# Substitutions in a Nanobody Against a VapC Toxin Family Protein

The target is a VapC toxin family PIN domain ribonuclease from Archaea; the binder is a nanobody, and residues are numbered sequentially along each chain.

Target sequence: MRFLDANIFIYAYYKPKRELTEEQKIMKERAKEIVRRINDGEEVITTVVHISEVCNILKRAMKLHDLQTFLIGLYSMDNVKIVDVSENLYFTAIGLMDEFKLDPNDCLAVLVMEKESINEIYTFDKGFDNVSWIKRLP

Starting nanobody sequence: EVQLVESGGGLVQAGGSLGLSCSASGLLIRGYTMGWYRQAPGKQREFVARINVLILPDYADTVKGRFTISRDNAKNTVYLQMNSLKPEDTAVYYCSSRYGSGPPYWGQGTLVTVSS

Backbone model:
């Protein structure tokens, strides 16, 4: 099981008006392949906070009806575990920001990964390389 | 019993447009990857387009920019909008429905003829 960061969905679905660089095209295609594996049954874990992050970005890139279809689809998948986030858990994540040099949502991902004994994360955020026991994918 | 029923096929002149639809019964498409394939006489069935549960579309290179797949889960229907049609697009178009990595269900097909 791998932790799924919000930027996988953002890269897969966001369509900027400007032409993408070659590196950006590669990252987008890698993100799409991860989404295809999830759609085909690969087990992943994320949090309701990360889903909120996806929503806030993708609402600018798609119609609200399509965003609703995406979210209902994601919640309907048995292989996608969405973890609730308490006030205390998020406050604990804030407390780790200086140690990991990560934003609160990234620190939340680290806490959930530790709690669930997960050491692999799907993300393009190189900041996770600061956490020695985490393997960043792709 | 699962049934996929295609409609909207017909005769259209080159450069024209045609919209196909596929209505499903016996399953709820919201849980399935829906797709369109086509088969010209004497040729193998080839991939045209698909749209997964998370609404991520994929297209064959030969139709990119001209065809658009969409789904309406509330109507249990998937669509293929075909623009800038060419004689090479002449084929029987089949709807498909697949759960995860499992085998697909197929429709009976609808004939699209593009004349010069």
């Amino acid at each position: 099981m791998r932790f799924l960061d919000a930027n996988i969905f953002i890269y897969a679905y966001y369509k900027p008006k400007r032409e993408l660089t070659e590196e950006q095209k590669i990252m987008k295609e890698r993100a799409k392949e991860i989404v295809r594996r999830i759609n085909d049954g690969e087990e992943v874990i994320t949090t309701v906070v990360h889903i909120s992050e996806v929503c806030n970005i993708l609402k600018r890139a798609m119609k609200l009806h399509d965003l609703q279809t995406f979210l209902i689809g994601l919640y309907s998948m048995d292989n996608v575990k969405i973890v609730d986030v308490s006030e205390n858990l998020y406050f604990t994540a804030i407390g780790l920001m200086d140690e990991f040099k990560l934003d609160p949502n990234d620190c939340l991902a680290v806490l959930v990964m530790e709690k669930e004994s997960i050491n692999e994360i799907y993300t393009f955020d190189k900041g996770f390389d600061n956490v020695s026991w985490i393997k960043r994918l792709p | 019993e699962v049934q996929l029923v295609e409609s909207g096929g017909g005769l259209v002149q080159a450069g024209g447009s045609l919209g196909l639809s596929c209505s499903a019964s016996g399953l709820l498409i919201r849980g399935y990857t829906m797709g369109w394939y086509r088969q010209a006489p004497g040729k193998q069935r080839e991939f045209v387009a698909r749209i997964n549960v998370l609404i991520l579309p994929d297209y064959a290179d030969t139709v990119k920019g001209r065809f658009t797949i969409s789904r309406d889960n509330a109507k249990n229907t998937v669509y293929l909008q075909m623009n800038s049609l060419k004689p090479e697009d002449t084929a029987v178009y089949y709807c498909s429905s697949r759960y995860g990595s499992g085998p697909p269900y197929w429709g009976q097909g609808t004939l699209v003829t593009v004349s010069s």

Everything below is computed, structures and outcomes alike: each verdict rests on how a structure prediction model rates the interface, not on a laboratory assay.

## 1. Leu56 to Gln, Ser101 to Ala

The first design applies Leu56 to Gln in the CDR2 loop and Ser101 to Ala in CDR3. In the starting nanobody, the reference for now, Leu56 lies against the target's Tyr13, Lys32 and Val35, while Ser101 only grazes the target's Asp40.

Classification of the double mutant: predicted strongly affinity-reducing. The starting nanobody remains the reference. The model gives no dependable placement for the new side chains, so there are no new contacts to read. A plausible reason is that polar Gln is a poor replacement for a greasy side chain beside Tyr13 and Val35.

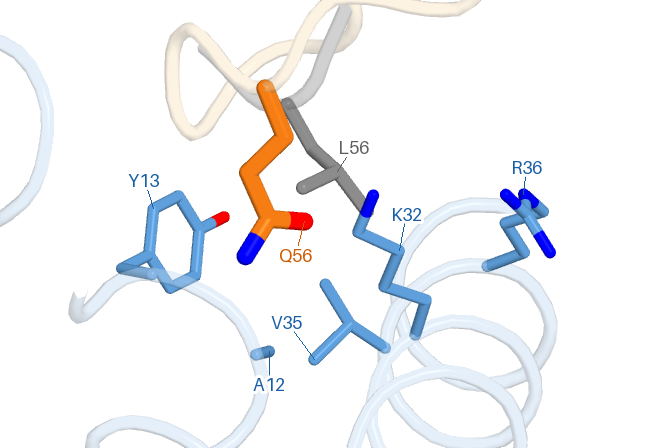
Leu56 to Gln laid onto the earlier design's pose, with the old side chain gray, the new one orange and the target's Ala12, Tyr13, Lys32, Val35 and Arg36 blue. Here and below, any dashes link polar atoms that lie close in one sampled model; the text counts only contacts that most of the models share.

## 2. Gly31 to Lys, Gly100 to Lys

This design places a lysine in CDR1, Gly31 to Lys, and another in CDR3, Gly100 to Lys. Gly31 has no steady contact with the target, and Gly100 makes only slight contact with the target's Asn39 and Asp40.

The way I see it, this pair is a large predicted gain for binding, and both lysines enter the reference. Lys31 still touches nothing steadily. Lys100 rests on the target's Asp40 and Gly41 and forms a salt bridge with its Asp78. The likely benefit is a positive charge placed near acidic residues.

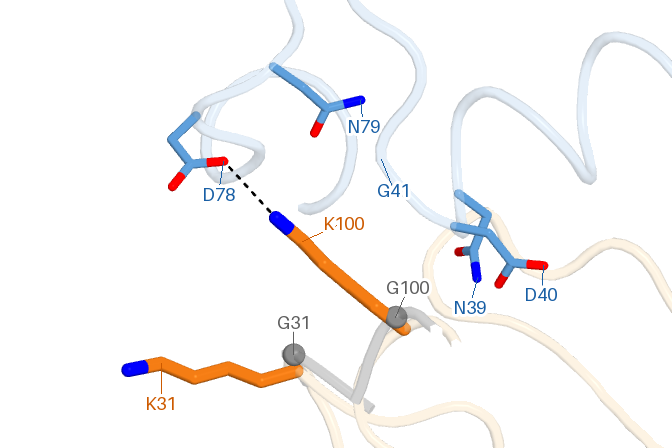
Gly100 to Lys and Gly31 to Lys, with the target's Asn39, Asp40, Gly41, Asp78 and Asn79.

## 3. Asp58 to Glu, Arg98 to Glu

Here Asp58 to Glu in CDR2 is joined by Arg98 to Glu in CDR3. Both old residues form salt bridges: Asp58 with the target's Arg36, and Arg98 with the target's Asp40.

Put simply, the two substitutions are predicted to make this binder stick to the target less tightly, by a plain margin. Neither is kept. Glu58 retains the bridge to Arg36, but Glu98 has no steady contact, and the salt bridge from Lys100 to Asp78 disappears as well. The charge reversal at position 98 probably matters, since it sets an acid against the target's acidic Asp40.

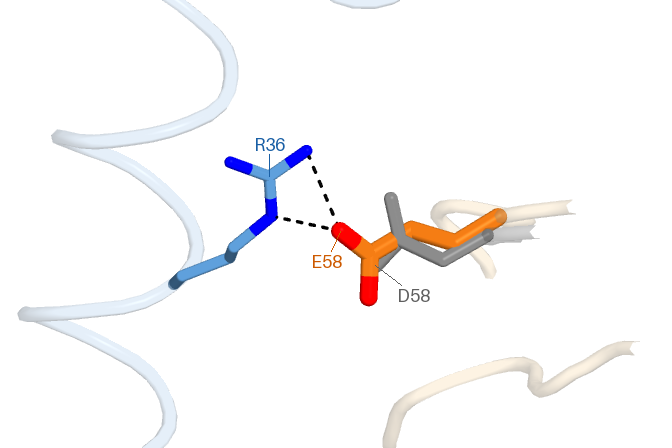
Asp58 to Glu, with the target's Arg36.

## 4. Leu54 to Ile, Asp58 to Glu, Lys100 to Arg

Three substitutions come together: Leu54 to Ile and Asp58 to Glu in CDR2, and Lys100 to Arg in CDR3. Leu54 fills a greasy patch formed by the target's Val35, Phe70, Gly73, Leu74 and Met77, and its backbone hydrogen-bonds to Tyr13. Asp58 bridges to Arg36, and Lys100 to Asp78.

Classification of the triple mutant: predicted affinity-reducing, plainly but not drastically. The reference stands. Arg100 keeps the contacts of Lys100 and adds a hydrogen bond to the target's Asn79. Ile54, however, loses Met77, and Glu58 merely brushes Arg36. Those two weakened contacts may outweigh the new one, though their shares cannot be separated.

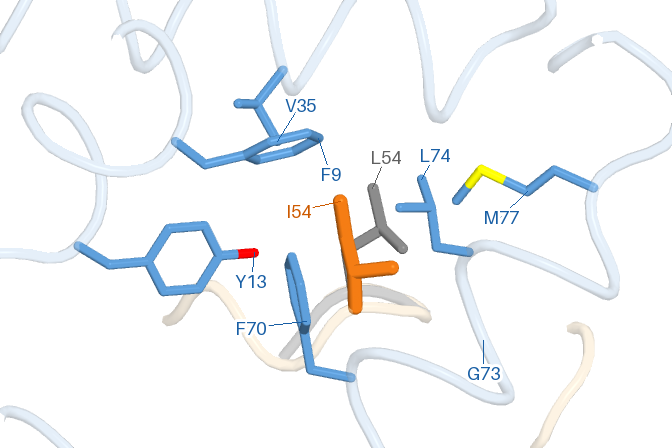
Leu54 to Ile, with the target's Phe9, Tyr13, Val35, Phe70, Gly73, Leu74 and Met77.

## 5. Arg50 to Asp, Asn52 to Gln, Ile55 to Gly

All three substitutions fall in CDR2: Arg50 to Asp, Asn52 to Gln and Ile55 to Gly. Arg50 has no steady contact, Asn52 sits against the target's Asn39, and Ile55 lies on Asp66, Thr69 and Phe70.

The way I see it, the trio is a plain predicted gain for binding, and the reference now carries Asp50, Gln52 and Gly55. Asp50 forms a salt bridge with the target's Arg36, and Gln52 covers both Arg36 and Asn39. Gly55 gives up nearly all of the contacts Ile55 had, while Leu54 now reaches Phe9 and the backbone of Ser101 hydrogen-bonds to that of Asp40. An acid facing Arg36 is the most readable improvement, but no variant isolates it.

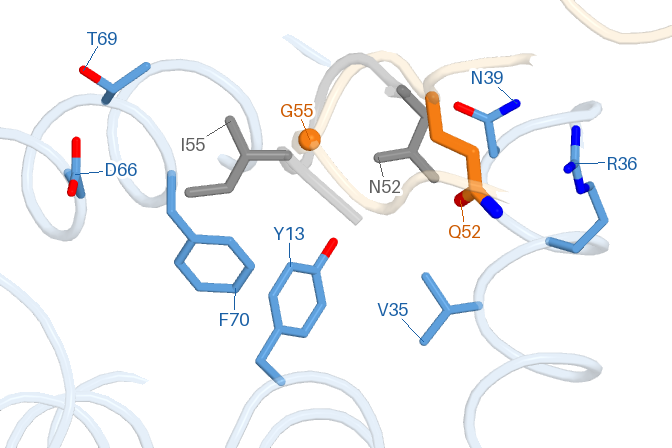
Asn52 to Gln and Ile55 to Gly, with the target's Tyr13, Val35, Arg36, Asn39, Asp66, Thr69 and Phe70.

## 6. Leu54 to Phe, Asp58 to Trp

This design puts two aromatic residues into CDR2, by Leu54 to Phe and Asp58 to Trp. Leu54 sits on the target's Phe9, Phe70, Gly73, Leu74 and Met77; Asp58 holds its salt bridge with Arg36.

Put simply, the pair is predicted to make this binder stick to the target much less tightly, so the reference does not change. Phe54 keeps the backbone hydrogen bond to Tyr13 and spreads onto Val35, Ile38 and Asn39, but leaves Phe9. Trp58 lies on Lys32 instead of pairing with Arg36. Losing the negative charge at position 58 is one probable cost; the contacts leave the effect of Phe54 unclear.

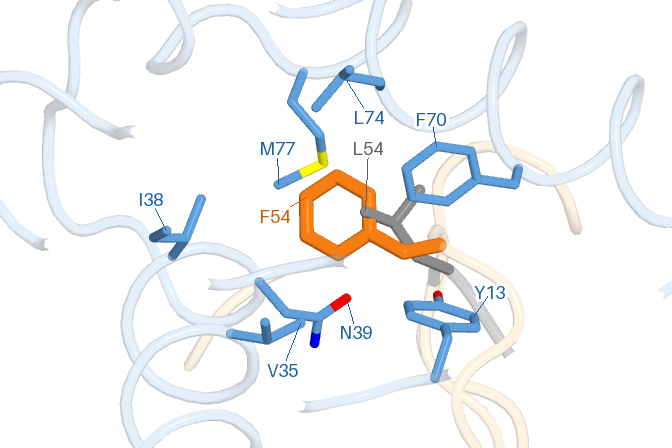
Leu54 to Phe, with the target's Tyr13, Val35, Ile38, Asn39, Phe70, Leu74 and Met77.

## 7. Asp50 to Arg, Pro57 to Ile

Asp50 to Arg restores the starting residue at that position, and Pro57 to Ile changes a neighboring part of CDR2. Asp50 forms a salt bridge with the target's Arg36, whereas Pro57 has no steady contact.

Classification of the double mutant: predicted strongly affinity-reducing. Asp50 and Pro57 stay. Neither new residue finds a steady contact, Leu54 loses Phe9, and the backbone bond between Ser101 and Asp40 goes too. Exchanging an acid for a base opposite Arg36 probably trades attraction for repulsion.

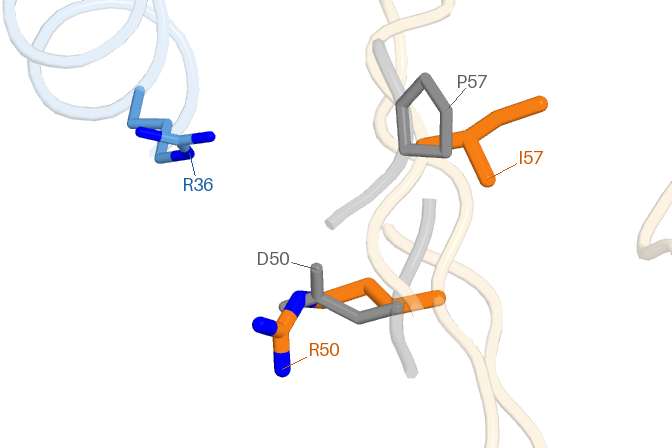
Asp50 to Arg and Pro57 to Ile, with the target's Arg36.

## 8. Asp50 to Tyr, Arg98 to Asp

The next design combines Asp50 to Tyr in CDR2 with Arg98 to Asp in CDR3. Asp50 pairs with the target's Arg36. Arg98 bridges to Asp40, although it also lies near Arg36, a like charge.

The way I see it, this combination is a large predicted loss for binding, and it is set aside. The model settles on no reliable arrangement for either new residue, so the cause must be inferred from what is removed: two charged partners, one replaced by a neutral ring and the other by an acid that Asp40 would repel.

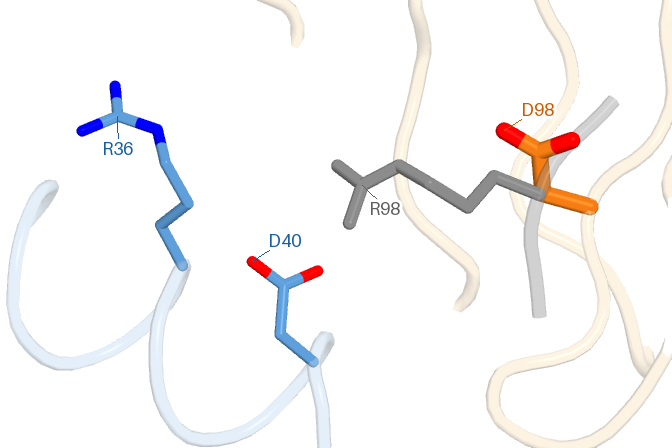
Arg98 to Asp, with the target's Arg36 and Asp40.

## 9. Thr33 to Ala, Asp58 to Glu

Thr33 to Ala in CDR1 accompanies Asp58 to Glu in CDR2. Thr33 hydrogen-bonds to the target's Asn39, and Asp58 forms its salt bridge with Arg36.

Put simply, these substitutions are predicted to make this binder stick to the target far less tightly. Thr33 and Asp58 remain in the reference. Ala33 has only marginal contact with Asn39, and Glu58 only skims Lys32 and Arg36. Alanine lacks the hydroxyl group of threonine, which probably explains the lost hydrogen bond, but the two changes cannot be weighed separately.

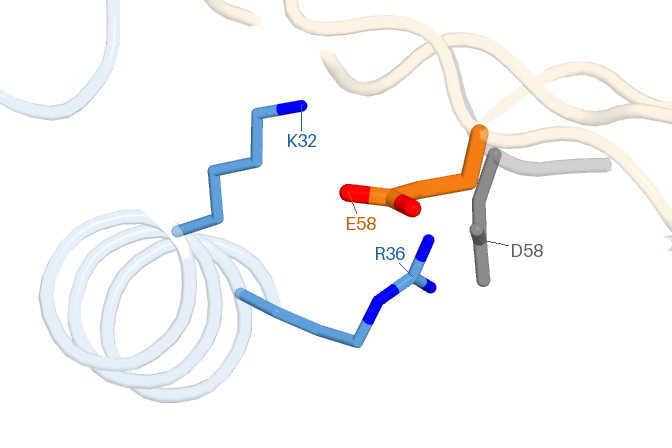
Asp58 to Glu, with the target's Lys32 and Arg36.

## 10. Leu54 to Phe, Leu56 to Val

Two CDR2 leucines change here, by Leu54 to Phe and Leu56 to Val. Leu54 occupies the patch around the target's Phe9, Phe70, Gly73, Leu74 and Met77, while Leu56 covers Ala12, Tyr13, Lys32 and Val35.

Classification of the double mutant: predicted strongly affinity-reducing, leaving both leucines in place. Phe54 again gains Val35, Ile38 and Asn39 and loses Phe9. Val56 touches only Tyr13, and Asp58 drops its salt bridge with Arg36. Valine is smaller than leucine, which may be why it covers less of the target.

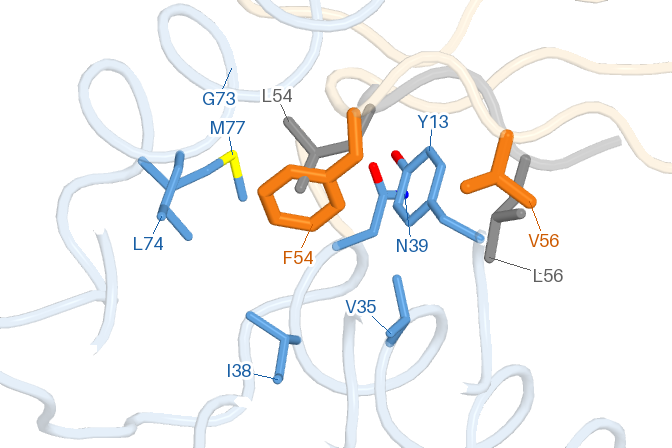
Leu54 to Phe and Leu56 to Val, with the target's Tyr13, Val35, Ile38, Asn39, Gly73, Leu74 and Met77.

## 11. Leu28 to Thr, Asp50 to Arg, Gln52 to Asp

This design joins Leu28 to Thr in CDR1 with Asp50 to Arg and Gln52 to Asp in CDR2. Leu28 has no steady contact; Asp50 pairs with the target's Arg36, and Gln52 lies on Arg36 and Asn39.

The way I see it, the set is a large predicted loss for binding, and none of it is carried forward. Thr28 remains without contact. Asp52 gains hydrogen bonds to Tyr13 and Asn39, and Asp58 bridges to Lys32, but the backbone bond from Leu54 to Tyr13 is lost. Arg50 now sits near Arg36, where like charges probably repel.

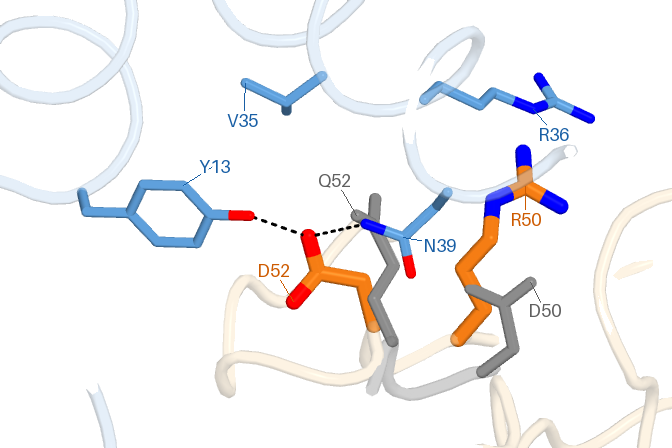
Gln52 to Asp and Asp50 to Arg, with the target's Tyr13, Val35, Arg36 and Asn39.

## 12. Gln52 to Tyr, Tyr99 to His

Gln52 to Tyr in CDR2 is paired with Tyr99 to His in CDR3. Gln52 rests on the target's Arg36 and Asn39, and Tyr99 has a fleeting contact with Asp78.

Put simply, the pair is predicted to make this binder stick to the target much less tightly, and the reference holds. Tyr52 keeps both neighbors and even hydrogen-bonds to Arg36, yet Asp50 loses its salt bridge with that same residue and Leu54 loses Phe9. The bulkier Tyr52 may disturb the Asp50 pairing. His99 has no steady contact.

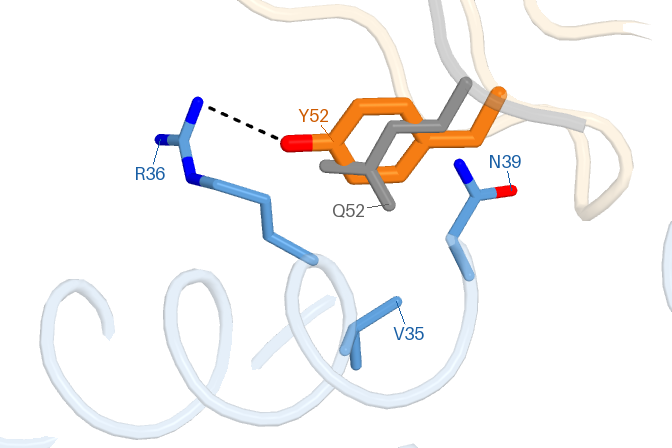
Gln52 to Tyr, with the target's Val35, Arg36 and Asn39.

## 13. Leu28 to Thr, Lys100 to Gln

Leu28 to Thr appears again, now with Lys100 to Gln in CDR3. Leu28 is still without steady contact, and Lys100 lies on the target's Asp40 and Gly41 while bridging to Asp78.

Classification of the double mutant: predicted affinity-enhancing, by a plain margin. Thr28 and Gln100 join the reference. Gln100 stays on Asp40 and Gly41 but, being uncharged, gives up the salt bridge. Lys31 takes over the pairing with Asp78, while Asp58 loses its bridge to Arg36. That handover may help, though the contacts do not fully explain the gain.

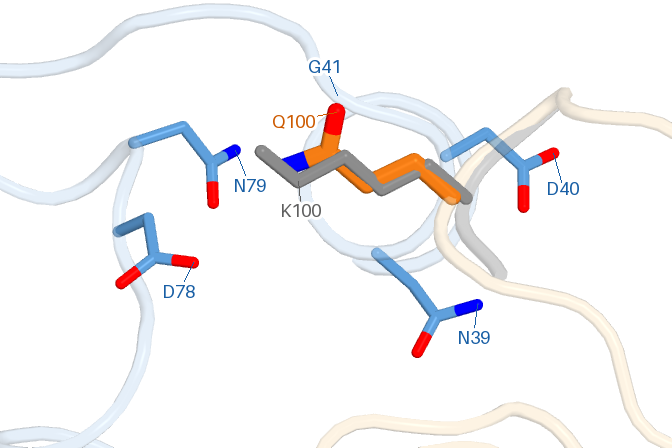
Lys100 to Gln, with the target's Asn39, Asp40, Gly41, Asp78 and Asn79.

## 14. Lys31 to Pro, Leu56 to His

Lys31 to Pro in CDR1 is tried with Leu56 to His in CDR2. Lys31 now forms the salt bridge with the target's Asp78, and Leu56 lies on Tyr13 and Val35.

The way I see it, this pair is a large predicted loss for binding, so Lys31 and Leu56 stay. Pro31 has no steady contact. His56 hydrogen-bonds to the backbone of Tyr13 and touches Lys15, but leaves Val35, and Leu54 loses its own backbone bond to Tyr13. Asp58 regains Arg36 without rescuing the design. Proline has no charge to offer Asp78, a likely part of the loss.

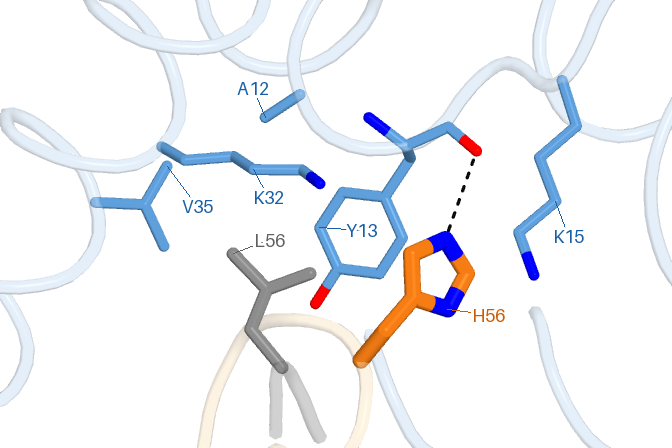
Leu56 to His, with the target's Ala12, Tyr13, Lys15, Lys32 and Val35.

## 15. Gly55 to Phe, Asp58 to Asn

Both substitutions are in CDR2: Gly55 to Phe and Asp58 to Asn. Gly55 barely meets the target's Tyr13, and Asp58 is now only at the edge of Arg36.

Put simply, the two are predicted to make this binder stick to the target far less tightly, and the reference is retained. Phe55 gains broad contact with Tyr13, Val35, Arg36 and Asn39, while Asn58 has none that is steady. The added contacts do not explain the drop; a large ring in a tight space may carry a cost that they do not show.

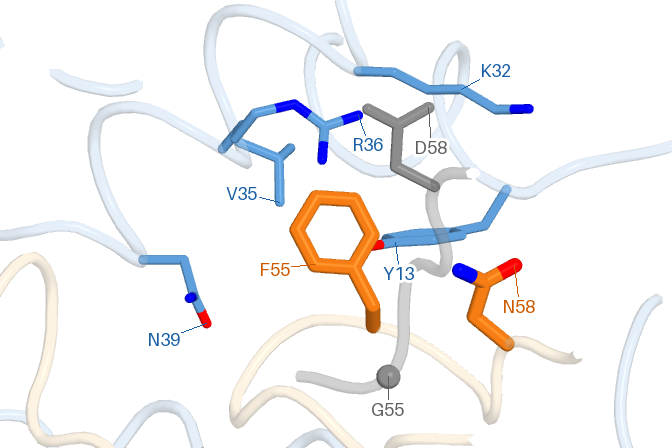
Gly55 to Phe and Asp58 to Asn, with the target's Tyr13, Lys32, Val35, Arg36 and Asn39.

## 16. Asp50 to Phe, Gly55 to Arg, Gln100 to Ala

This design combines Asp50 to Phe and Gly55 to Arg in CDR2 with Gln100 to Ala in CDR3. Asp50 pairs with the target's Arg36, Gly55 has slight contact with Tyr13, and Gln100 lies on Asp40 and Gly41.

Classification of the triple mutant: predicted strongly affinity-reducing. All three old residues remain. No trustworthy pose emerges, so new contacts cannot be described. Removing the negative charge that faces Arg36 is a likely contributor, but the three effects are inseparable.

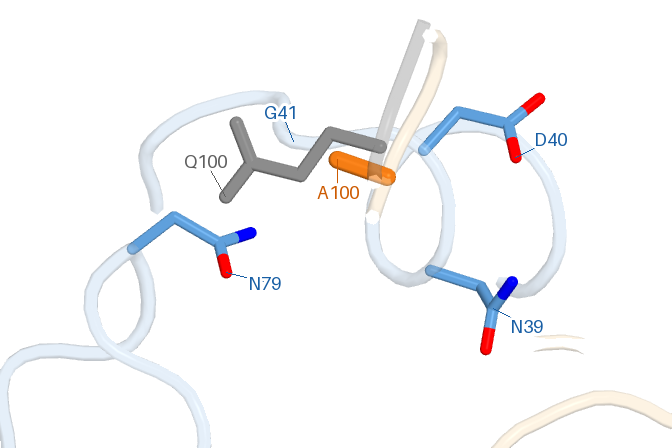
Gln100 to Ala, with the target's Asn39, Asp40, Gly41 and Asn79.

## 17. Leu54 to Ile, Ser101 to Lys

Leu54 to Ile returns, this time with Ser101 to Lys in CDR3. Leu54 fills the patch around the target's Phe9, Phe70, Gly73, Leu74 and Met77. Ser101 hydrogen-bonds to the backbone of Asp40 through both its backbone and its side chain.

The way I see it, the pair is a plain predicted loss for binding, and it goes no further. Ile54 keeps most of the patch and adds Tyr13 and Val35, but misses Met77. Lys101 rests against Asp40 without either hydrogen bond, and this loss probably outweighs the restored bridge between Asp58 and Arg36.

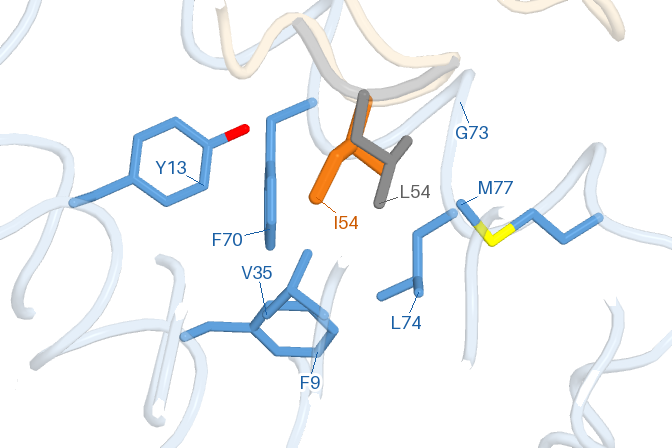
Leu54 to Ile, with the target's Phe9, Tyr13, Val35, Phe70, Gly73, Leu74 and Met77.

## 18. Gln52 to Asn, Gln100 to Lys

The last design brings back two earlier residues, by Gln52 to Asn in CDR2 and Gln100 to Lys in CDR3. Gln52 covers the target's Arg36 and Asn39; Gln100 lies on Asp40 and Gly41.

Put simply, the pair is predicted to make this binder stick to the target much less tightly, and both glutamines stay. The model offers no reliable pose, so the contacts cannot explain the result. Asn52 and Lys100 sat together in an earlier reference, which suggests that their value depends on the surrounding sequence.

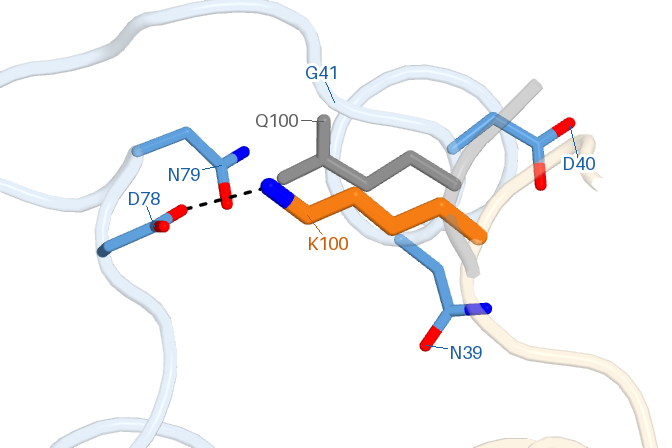
Gln100 to Lys, with the target's Asn39, Asp40, Gly41, Asp78 and Asn79.

## The best design

Design 13 is the best overall, predicted to bind far better than the starting nanobody. It carries Thr28, Lys31, Asp50, Gln52, Gly55 and Gln100.

Final nanobody sequence: EVQLVESGGGLVQAGGSLGLSCSASGLTIRKYTMGWYRQAPGKQREFVADIQVLGLPDYADTVKGRFTISRDNAKNTVYLQMNSLKPEDTAVYYCSSRYQSGPPYWGQGTLVTVSS

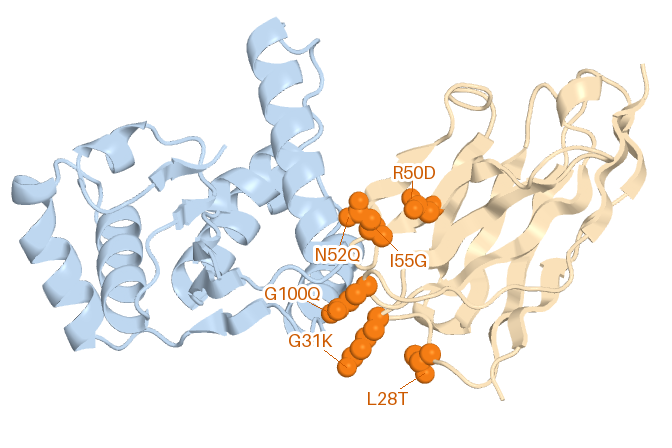
The whole final complex, with the target pale blue, the binder pale orange and the side chains that differ from the start shown as orange spheres.

## What this target wants from a binder

Every design combines at least two substitutions, so these lessons describe what the predictions favor, not proven single effects.

The greasy center of the interface favors leucine at binder positions 54 and 56. Leu54 fills the patch around the target's Phe9, Phe70, Leu74 and Met77; designs with Ile there fare worse, and those with Phe far worse. Leu56 covers Tyr13 and Val35, and every design with Gln, Val or His there falls far behind.

The target's Arg36 favors an acid at position 50. Designs that replace Asp50 with Arg, Tyr or Phe all drop sharply. Asp58 can also pair with Arg36, and no design that changes it advances, yet the best design does without that bridge. Gln52 suits the space beside Arg36 and Asn39, while Gly55 appears to work better than Phe or Arg.

Toward the target's Asp40 and Asp78, the predictions favor a positive charge at position 31, a small hydrogen-bonding Ser101, and Arg98 rather than an acid. Position 100 depends on context: Lys helps early on, but Gln takes its place once Lys31 pairs with Asp78. Thr33 is worth keeping for its hydrogen bond to Asn39.

What to avoid is a base facing Arg36, an acid facing Asp40, and polar or undersized side chains at position 56. Added contact alone is also a poor guide, since several designs gain contacts and are still predicted to bind less well.